Biochemist: This site on a bacterial YlxR domain-containing protein mixes many arginines and lysines with a few nonpolar side chains, so an antibody Fv has to cope with both charged and oily surface.

The target is: MAEVTNKSRPRHVPQRTCVACRRTTVKRDLVRIVRTPEGTVEIDASGKKSGRGAYLCRAQQCWQSALKKERLDYALKTKLTPAEKEALLQYAHSLPAQSEEG

The starting Fv, numbered sequentially along each chain, is: VH: QVQLVQSGAEVKKPGSSVKVSCKASGGDFRYSDIGWVRQAPGQGLEWVGSVITYDDSTNYARKFQGRVTITADKSSNIAYMELTSLRFEDTAVYYCARGLGPDGLGAVDSDDGDEYVWGQGTTVTVSS VL: QSALTQPPSASGSPGQSVTISCTGTYNDVGRFNDVSWYQQHAGKVPKLMIFEVSKRLSGVPDRFSGSKSGNTASLTVSGLQAEDEADYYCSSLDIFKLTWVFGGGTKLTVL

This is the structural model for those sequences.
């Protein structure tokens, strides 16, 4: 019995938008940064940490822009500490200079 | 906790103006958005507009464009909504609220709704 | 356009379930998880019940649940109680207009 796999009814998959460039895609294609309940800001590699999350492309340009213009501060509703900014910039150096899709 | 406390009731004549205040306490007012919603007697909720306190940018519903000005004073943590050229149909309860601006435009998520806070409402009556 | 459509009324008997729909467009309800649901008892301030489509605010009974499919969000109230009689409003962000939109409201009557 053949099973048709593209099936019955498409479901909307919730999307996320990059804080810096506004590219919209599924959240696994973005990096989540979280303000934890304790008030610290850190990268959430699992995507499961409690708190308020914001999303950035896997592209250095987006991270530099978000940190320079306080876009991440606004999205997380908190002022990032210098140590937090440094940690985020250090992570960003491991990413491509810009997103391949835009 | 964040609280929003609004100014008291106003009775105004047609053609005049009203300015409602919304004082925020708790939280960080610098990185906020303050939205305004009204409800006429027996009617539903209607979004009026908002201000982002960080850069003072505003968005207004088309219906109110040209008659409404929404501002924020970061030194006092007070947002204001001024509505001019009042008409009888502007009689309503006016609410300020957080969470009704362009908050992240789909770029954020949260575990709770602490940032979704409403003021107690300000009744504006337009009457001759 | 971006107006959110709700049925003007809904009803059910105690213990039943009622679902209230909120239909918008891709650019508001469909695209993002910014749908909220408010409960308003007569003469009271609207109370946020559900945010981000399906997340209950603390203190909201779990018989209130939210979901969406396509461009339609839904609020389901199971195990109806007399106190659930109220007006219910959905809201969402319209990304192109940078405005919030509300549904027209649904008056829920508990028979």

Structural biologist: All structures and binding outcomes here are computed, with no experiment behind them. Binder residues carry VH or VL, and the rest are the target's. Initially, CDR-H3 makes backbone hydrogen bonds with T17, G51, G53 and Y55, VH D109 pairs with R16 and R32, and VH Y31 lies against Y74 and its neighbours.

Biochemist: Does VH D103L with VH L105M compromise recognition?

Structural biologist: Yes, predicted recognition suffers. VH D103 originally forms salt bridges with R52 and K77, while VH L105 rests on R22 and hydrogen-bonds through its backbone to T17 and R22. The mutant cannot be placed reliably, so lost charge pairing is only a possible cause.

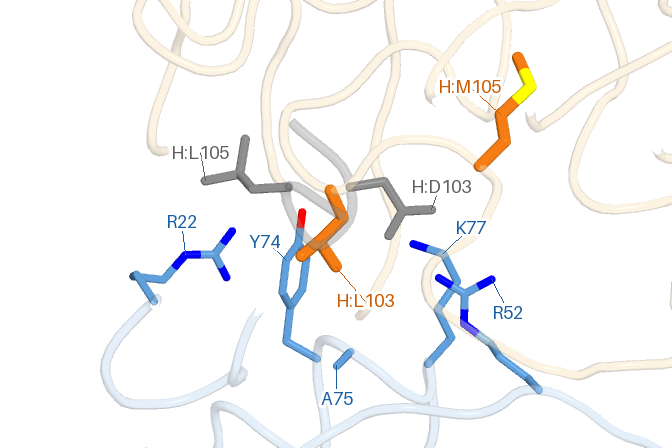
VH D103L and L105M are overlaid on the earlier pose near target R22, R52 and K77, with old side chains gray, new ones orange and target residues blue. In every panel, a dashed line is a polar contact in that particular model; the description keeps to bonds found in a majority of the models.

Biochemist: Is VH S110M with VL Y26S expected to keep, gain or lose binding?

Structural biologist: It is expected to lose binding. VH S110 only grazes G51 and R52, as VL Y26 does Q15. Such faint contacts don't explain the loss, and the mutant's position is uncertain.

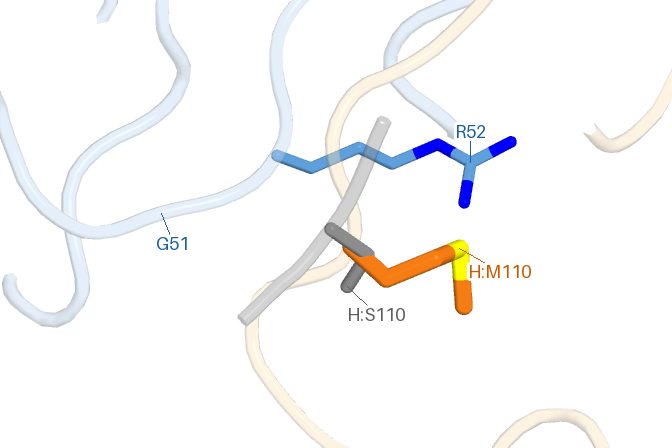
VH S110M is overlaid on the earlier pose beside target G51 and R52.

Biochemist: What happens to binding with VH G106Q and V108I?

Structural biologist: It is predicted to go down. VH G106 pairs its backbone with T17, and VH V108 nestles against R52 and A75. No dependable arrangement emerges, perhaps because this closely held stretch has little room for extra bulk.

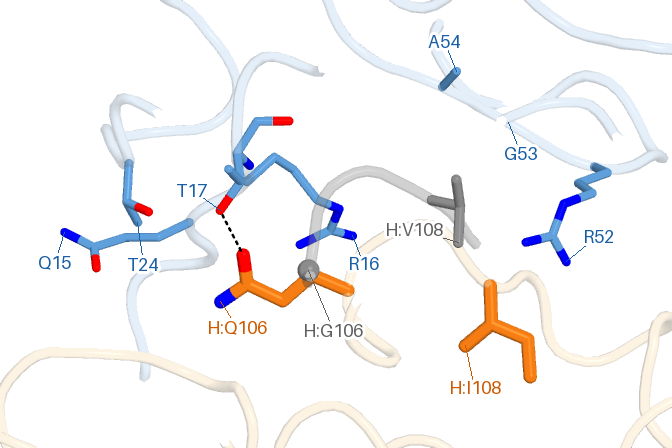
VH G106Q and V108I appear with target T17, R52 and A54.

Biochemist: Will VH Y54F with VH G104L engage the target more strongly?

Structural biologist: Yes, far more strongly in the prediction, and this becomes the current lead. In CDR-H2, VH F54 stays against E70 but gives up hydrogen bonds to it and the K69 backbone. VH L104 covers Y74 and A75, where glycine had no lasting contact. VL R31 gains a hydrogen bond to Q15 and VL F32 meets T24, while VH D103 loses both salt bridges. Nonpolar burial plausibly outweighs the polar losses, though neither change is tested alone.

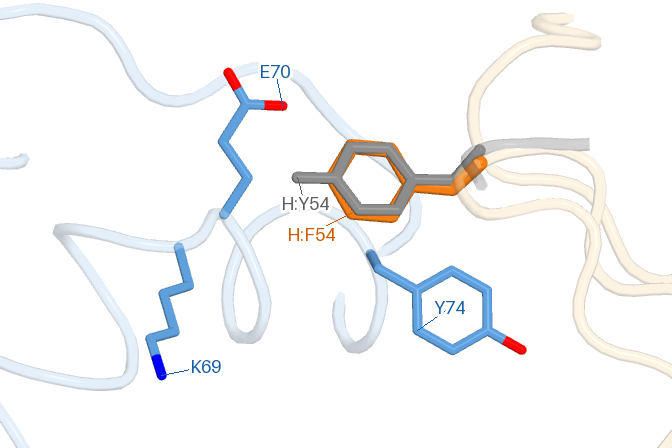
VH Y54F appears with target K69, E70 and Y74.

Biochemist: Is the mutant with VH L104Y and A107G a weaker or stronger partner?

Structural biologist: Much weaker, the model suggests, and it finds no trustworthy placement. The changes replace the leucine on Y74 and A75 and remove the alanine methyl against T17 and V19. Either could spoil a close fit.

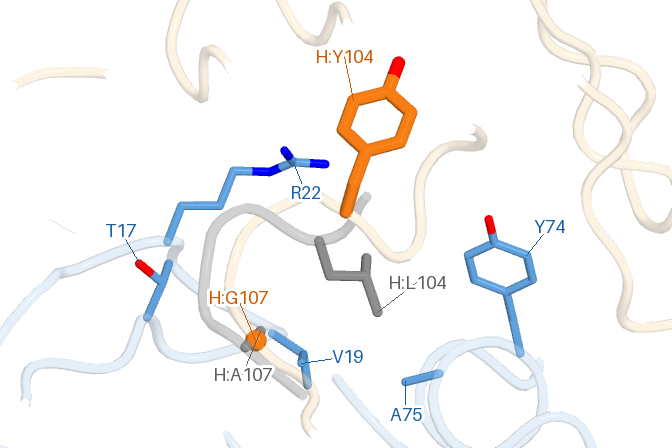
VH A107G and L104Y appear with target T17, V19, Y74 and A75.

Biochemist: Does a mutant with VH R30S, D33N, L105M and E115L bind less well than the current lead?

Structural biologist: Yes, far less well by prediction. VH R30, D33 and E115 pair with E70, K77 and R52 respectively, and VH L105 bonds to T17 through its backbone. The new contacts are uncertain, but removing those charges seems costly.

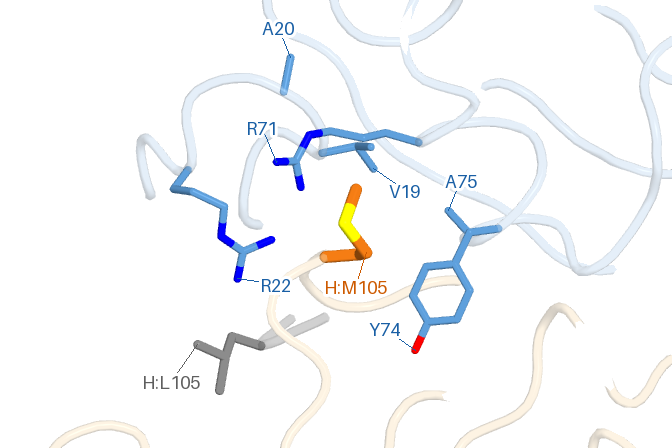
VH L105M is overlaid on the earlier pose near target V19, A20 and R22.

Biochemist: Do VH S32G and V108Y compromise recognition?

Structural biologist: Yes, severely, as modelled. VH S32 in CDR-H1 merely brushes Y74 and K77, whereas VH V108 sits among R52, A54 and A75. Tyrosine may be too large there, although no reliable structure confirms it.

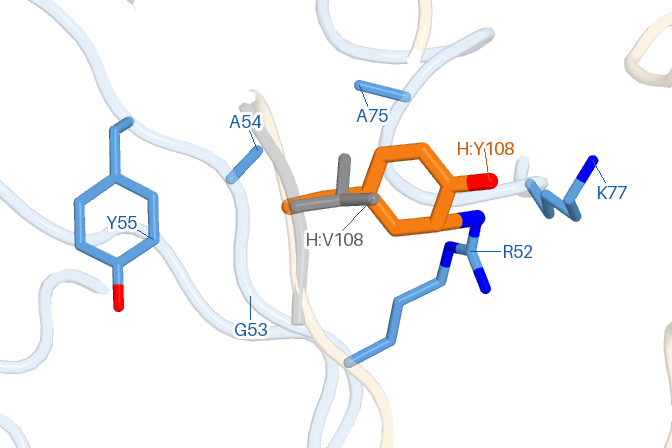
VH V108Y appears with target R52, A54 and A75.

Biochemist: Should I expect VL G30Y with VL R31G to keep, gain or lose binding?

Structural biologist: Expect a large loss. In CDR-L1, VL R31 hydrogen-bonds to Q15 and leans on T24, and glycine keeps neither contact. VL Y30 reaches T24, where the old glycine only skimmed H12, and the binder shifts. The ring apparently cannot stand in for the arginine.

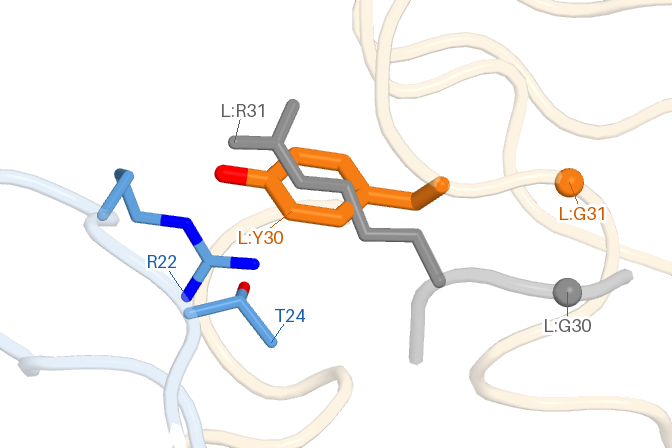
VL R31G and G30Y appear near target R22 and T24, with the old binder overlaid on the new pose.

Biochemist: What happens with VH Y31T, A107Y and S110L plus VL F32P?

Structural biologist: Predicted binding falls steeply, leaving no credible arrangement. VH Y31 normally hydrogen-bonds to E70 and spreads over D73, Y74 and K77 through K79, which threonine could hardly match. Bulk also arrives at the snug VH A107 and lightly engaged VH S110, and the VL F32 ring against Q15 and T24 disappears. The blame can't be apportioned.

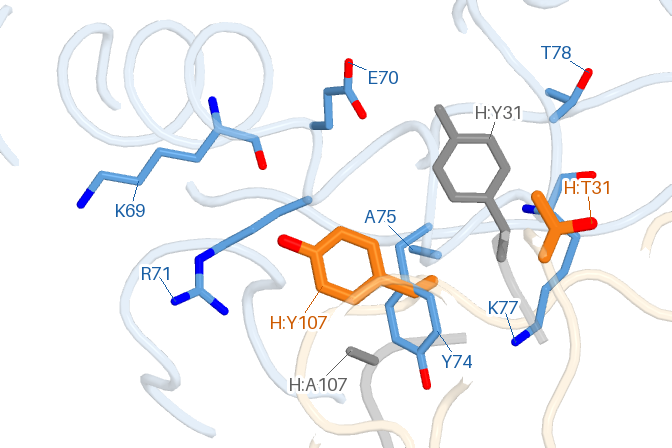
VH A107Y and Y31T are overlaid on the earlier pose with target E70, Y74, K77 and T78.

Biochemist: Will VH T53P and D55F with VL D28N and N33D strengthen engagement?

Structural biologist: Yes, computed binding is stronger, making this the current lead. VH F55 in CDR-H2 lies against R71 and Y74, where aspartate had no stable contact, so added packing is a reasonable explanation. VH position 53 and VL position 28 stay off the target, and VL position 33 stays against P14. VH Y31 adds packing on E70, though VH D33 loses its K77 salt bridge and VH R30 nears the like-charged K79.

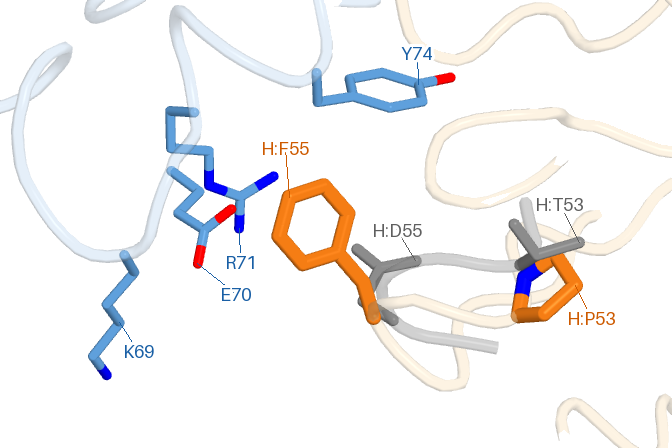
VH D55F and T53P appear with target R71 and Y74.

Biochemist: Do VH P53V and VL L57P make a weaker or stronger partner?

Structural biologist: Stronger, the prediction suggests, so both join the current lead. Neither position, in CDR-H2 and CDR-L2 respectively, holds the target before or after, so the effect is presumably indirect. VH D33 regains K77 and now packs against and hydrogen-bonds to Y74, and VH R30 no longer crowds K79. Backbone bonds from VH L105 to T17 and VL R31 to Q15 are lost.

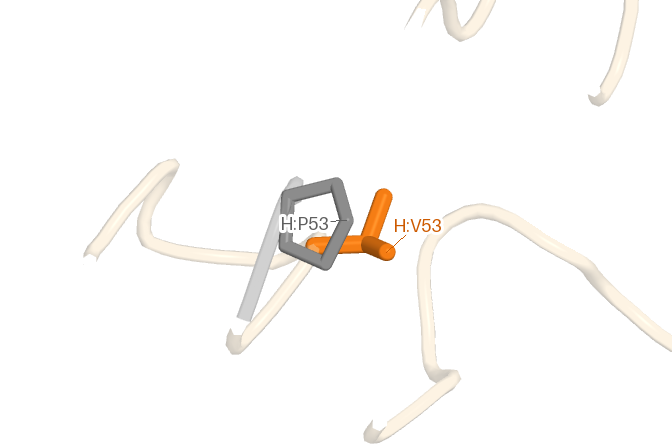
VH P53V is shown with no target residue close enough to draw.

Biochemist: Does a mutant with VH D103N, L104F, S110A and E115W bind less well than the current lead?

Structural biologist: Yes, it is modelled as far weaker. In the current lead, VH D103 pairs with R71 and VH E115 with R52, VH L104 covers Y74 and A75, and VH S110 hardly reaches the target. Lost charges or a poorly fitting ring could matter, but the mutant's geometry is unresolved.

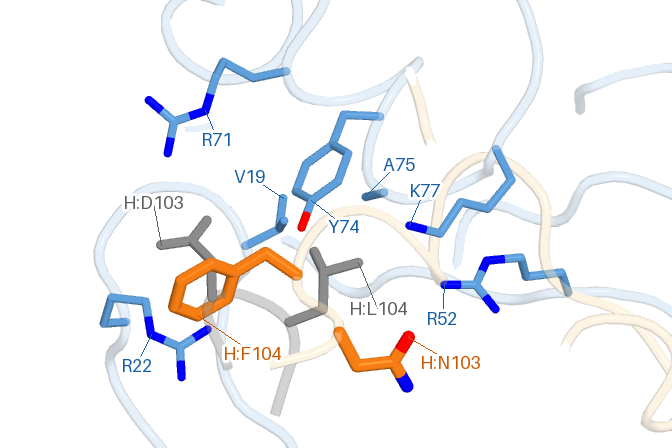
VH L104F and D103N are overlaid on the earlier pose near target R22, R71, Y74 and A75.

Biochemist: Do VH D103N and L104Y compromise recognition?

Structural biologist: Yes, predicted recognition drops sharply. VH N103 loses the R71 salt bridge and the backbone bond to R22. VH Y104 trades packing on Y74 and A75 for hydrogen bonds to R52 and K77. Gains elsewhere, including a salt bridge from VL D33 to R16, apparently don't compensate.

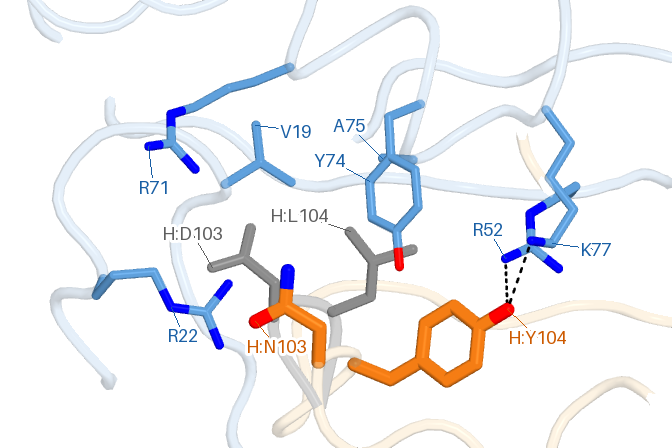
VH L104Y and D103N appear with target R52, R71, Y74 and K77.

Biochemist: Is VH L104S with VH V108A expected to keep, gain or lose binding?

Structural biologist: It is expected to lose a great deal. Serine lets go of Y74 and A75, alanine scarcely reaches the valine's partners R52, A54 and A75, and VH D33 loses its K77 salt bridge. The smaller side chains probably leave this patch underfilled.

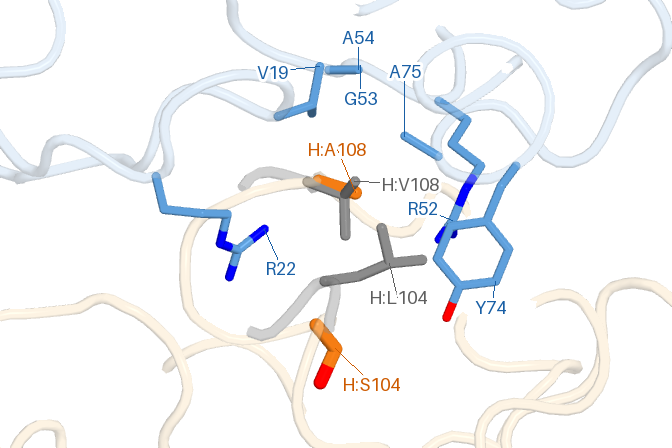
VH V108A and L104S appear with target R52, A54, Y74 and A75.

Biochemist: Which design comes out best overall?

Structural biologist: The one carrying VH T53V, Y54F, D55F and G104L with VL D28N, N33D and L57P. Its interface is confidently modelled, and its predicted binding is far better than the starting design's.

Its sequence is: VH: QVQLVQSGAEVKKPGSSVKVSCKASGGDFRYSDIGWVRQAPGQGLEWVGSVIVFFDSTNYARKFQGRVTITADKSSNIAYMELTSLRFEDTAVYYCARGLGPDLLGAVDSDDGDEYVWGQGTTVTVSS VL: QSALTQPPSASGSPGQSVTISCTGTYNNVGRFDDVSWYQQHAGKVPKLMIFEVSKRPSGVPDRFSGSKSGNTASLTVSGLQAEDEADYYCSSLDIFKLTWVFGGGTKLTVL

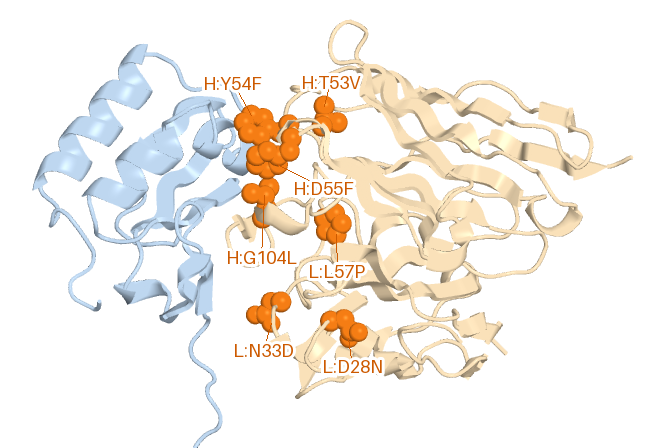
The final complex shows the target in pale blue, the binder in pale orange and side chains that differ from the start as orange spheres.

Biochemist: So what does this target want from a binder?

Structural biologist: The predictions favor nonpolar cover around Y74 and A75: leucine at VH 104, valine at VH 108 and aromatic rings at VH 31, 54 and 55. They favor keeping VH G106 and A107 where the backbones pair, and VL R31 for its bond to Q15. Acidic VH D33, D103, D109 and E115 answer the surrounding positive charges, although VH D109 is never varied and some salt bridges can be traded away.

They disfavor mutants that put rings or smaller residues at VH 104 and 108, crowd the paired backbone, or strip several charges at once. Because the changes come in groups, each single-position preference remains an inference.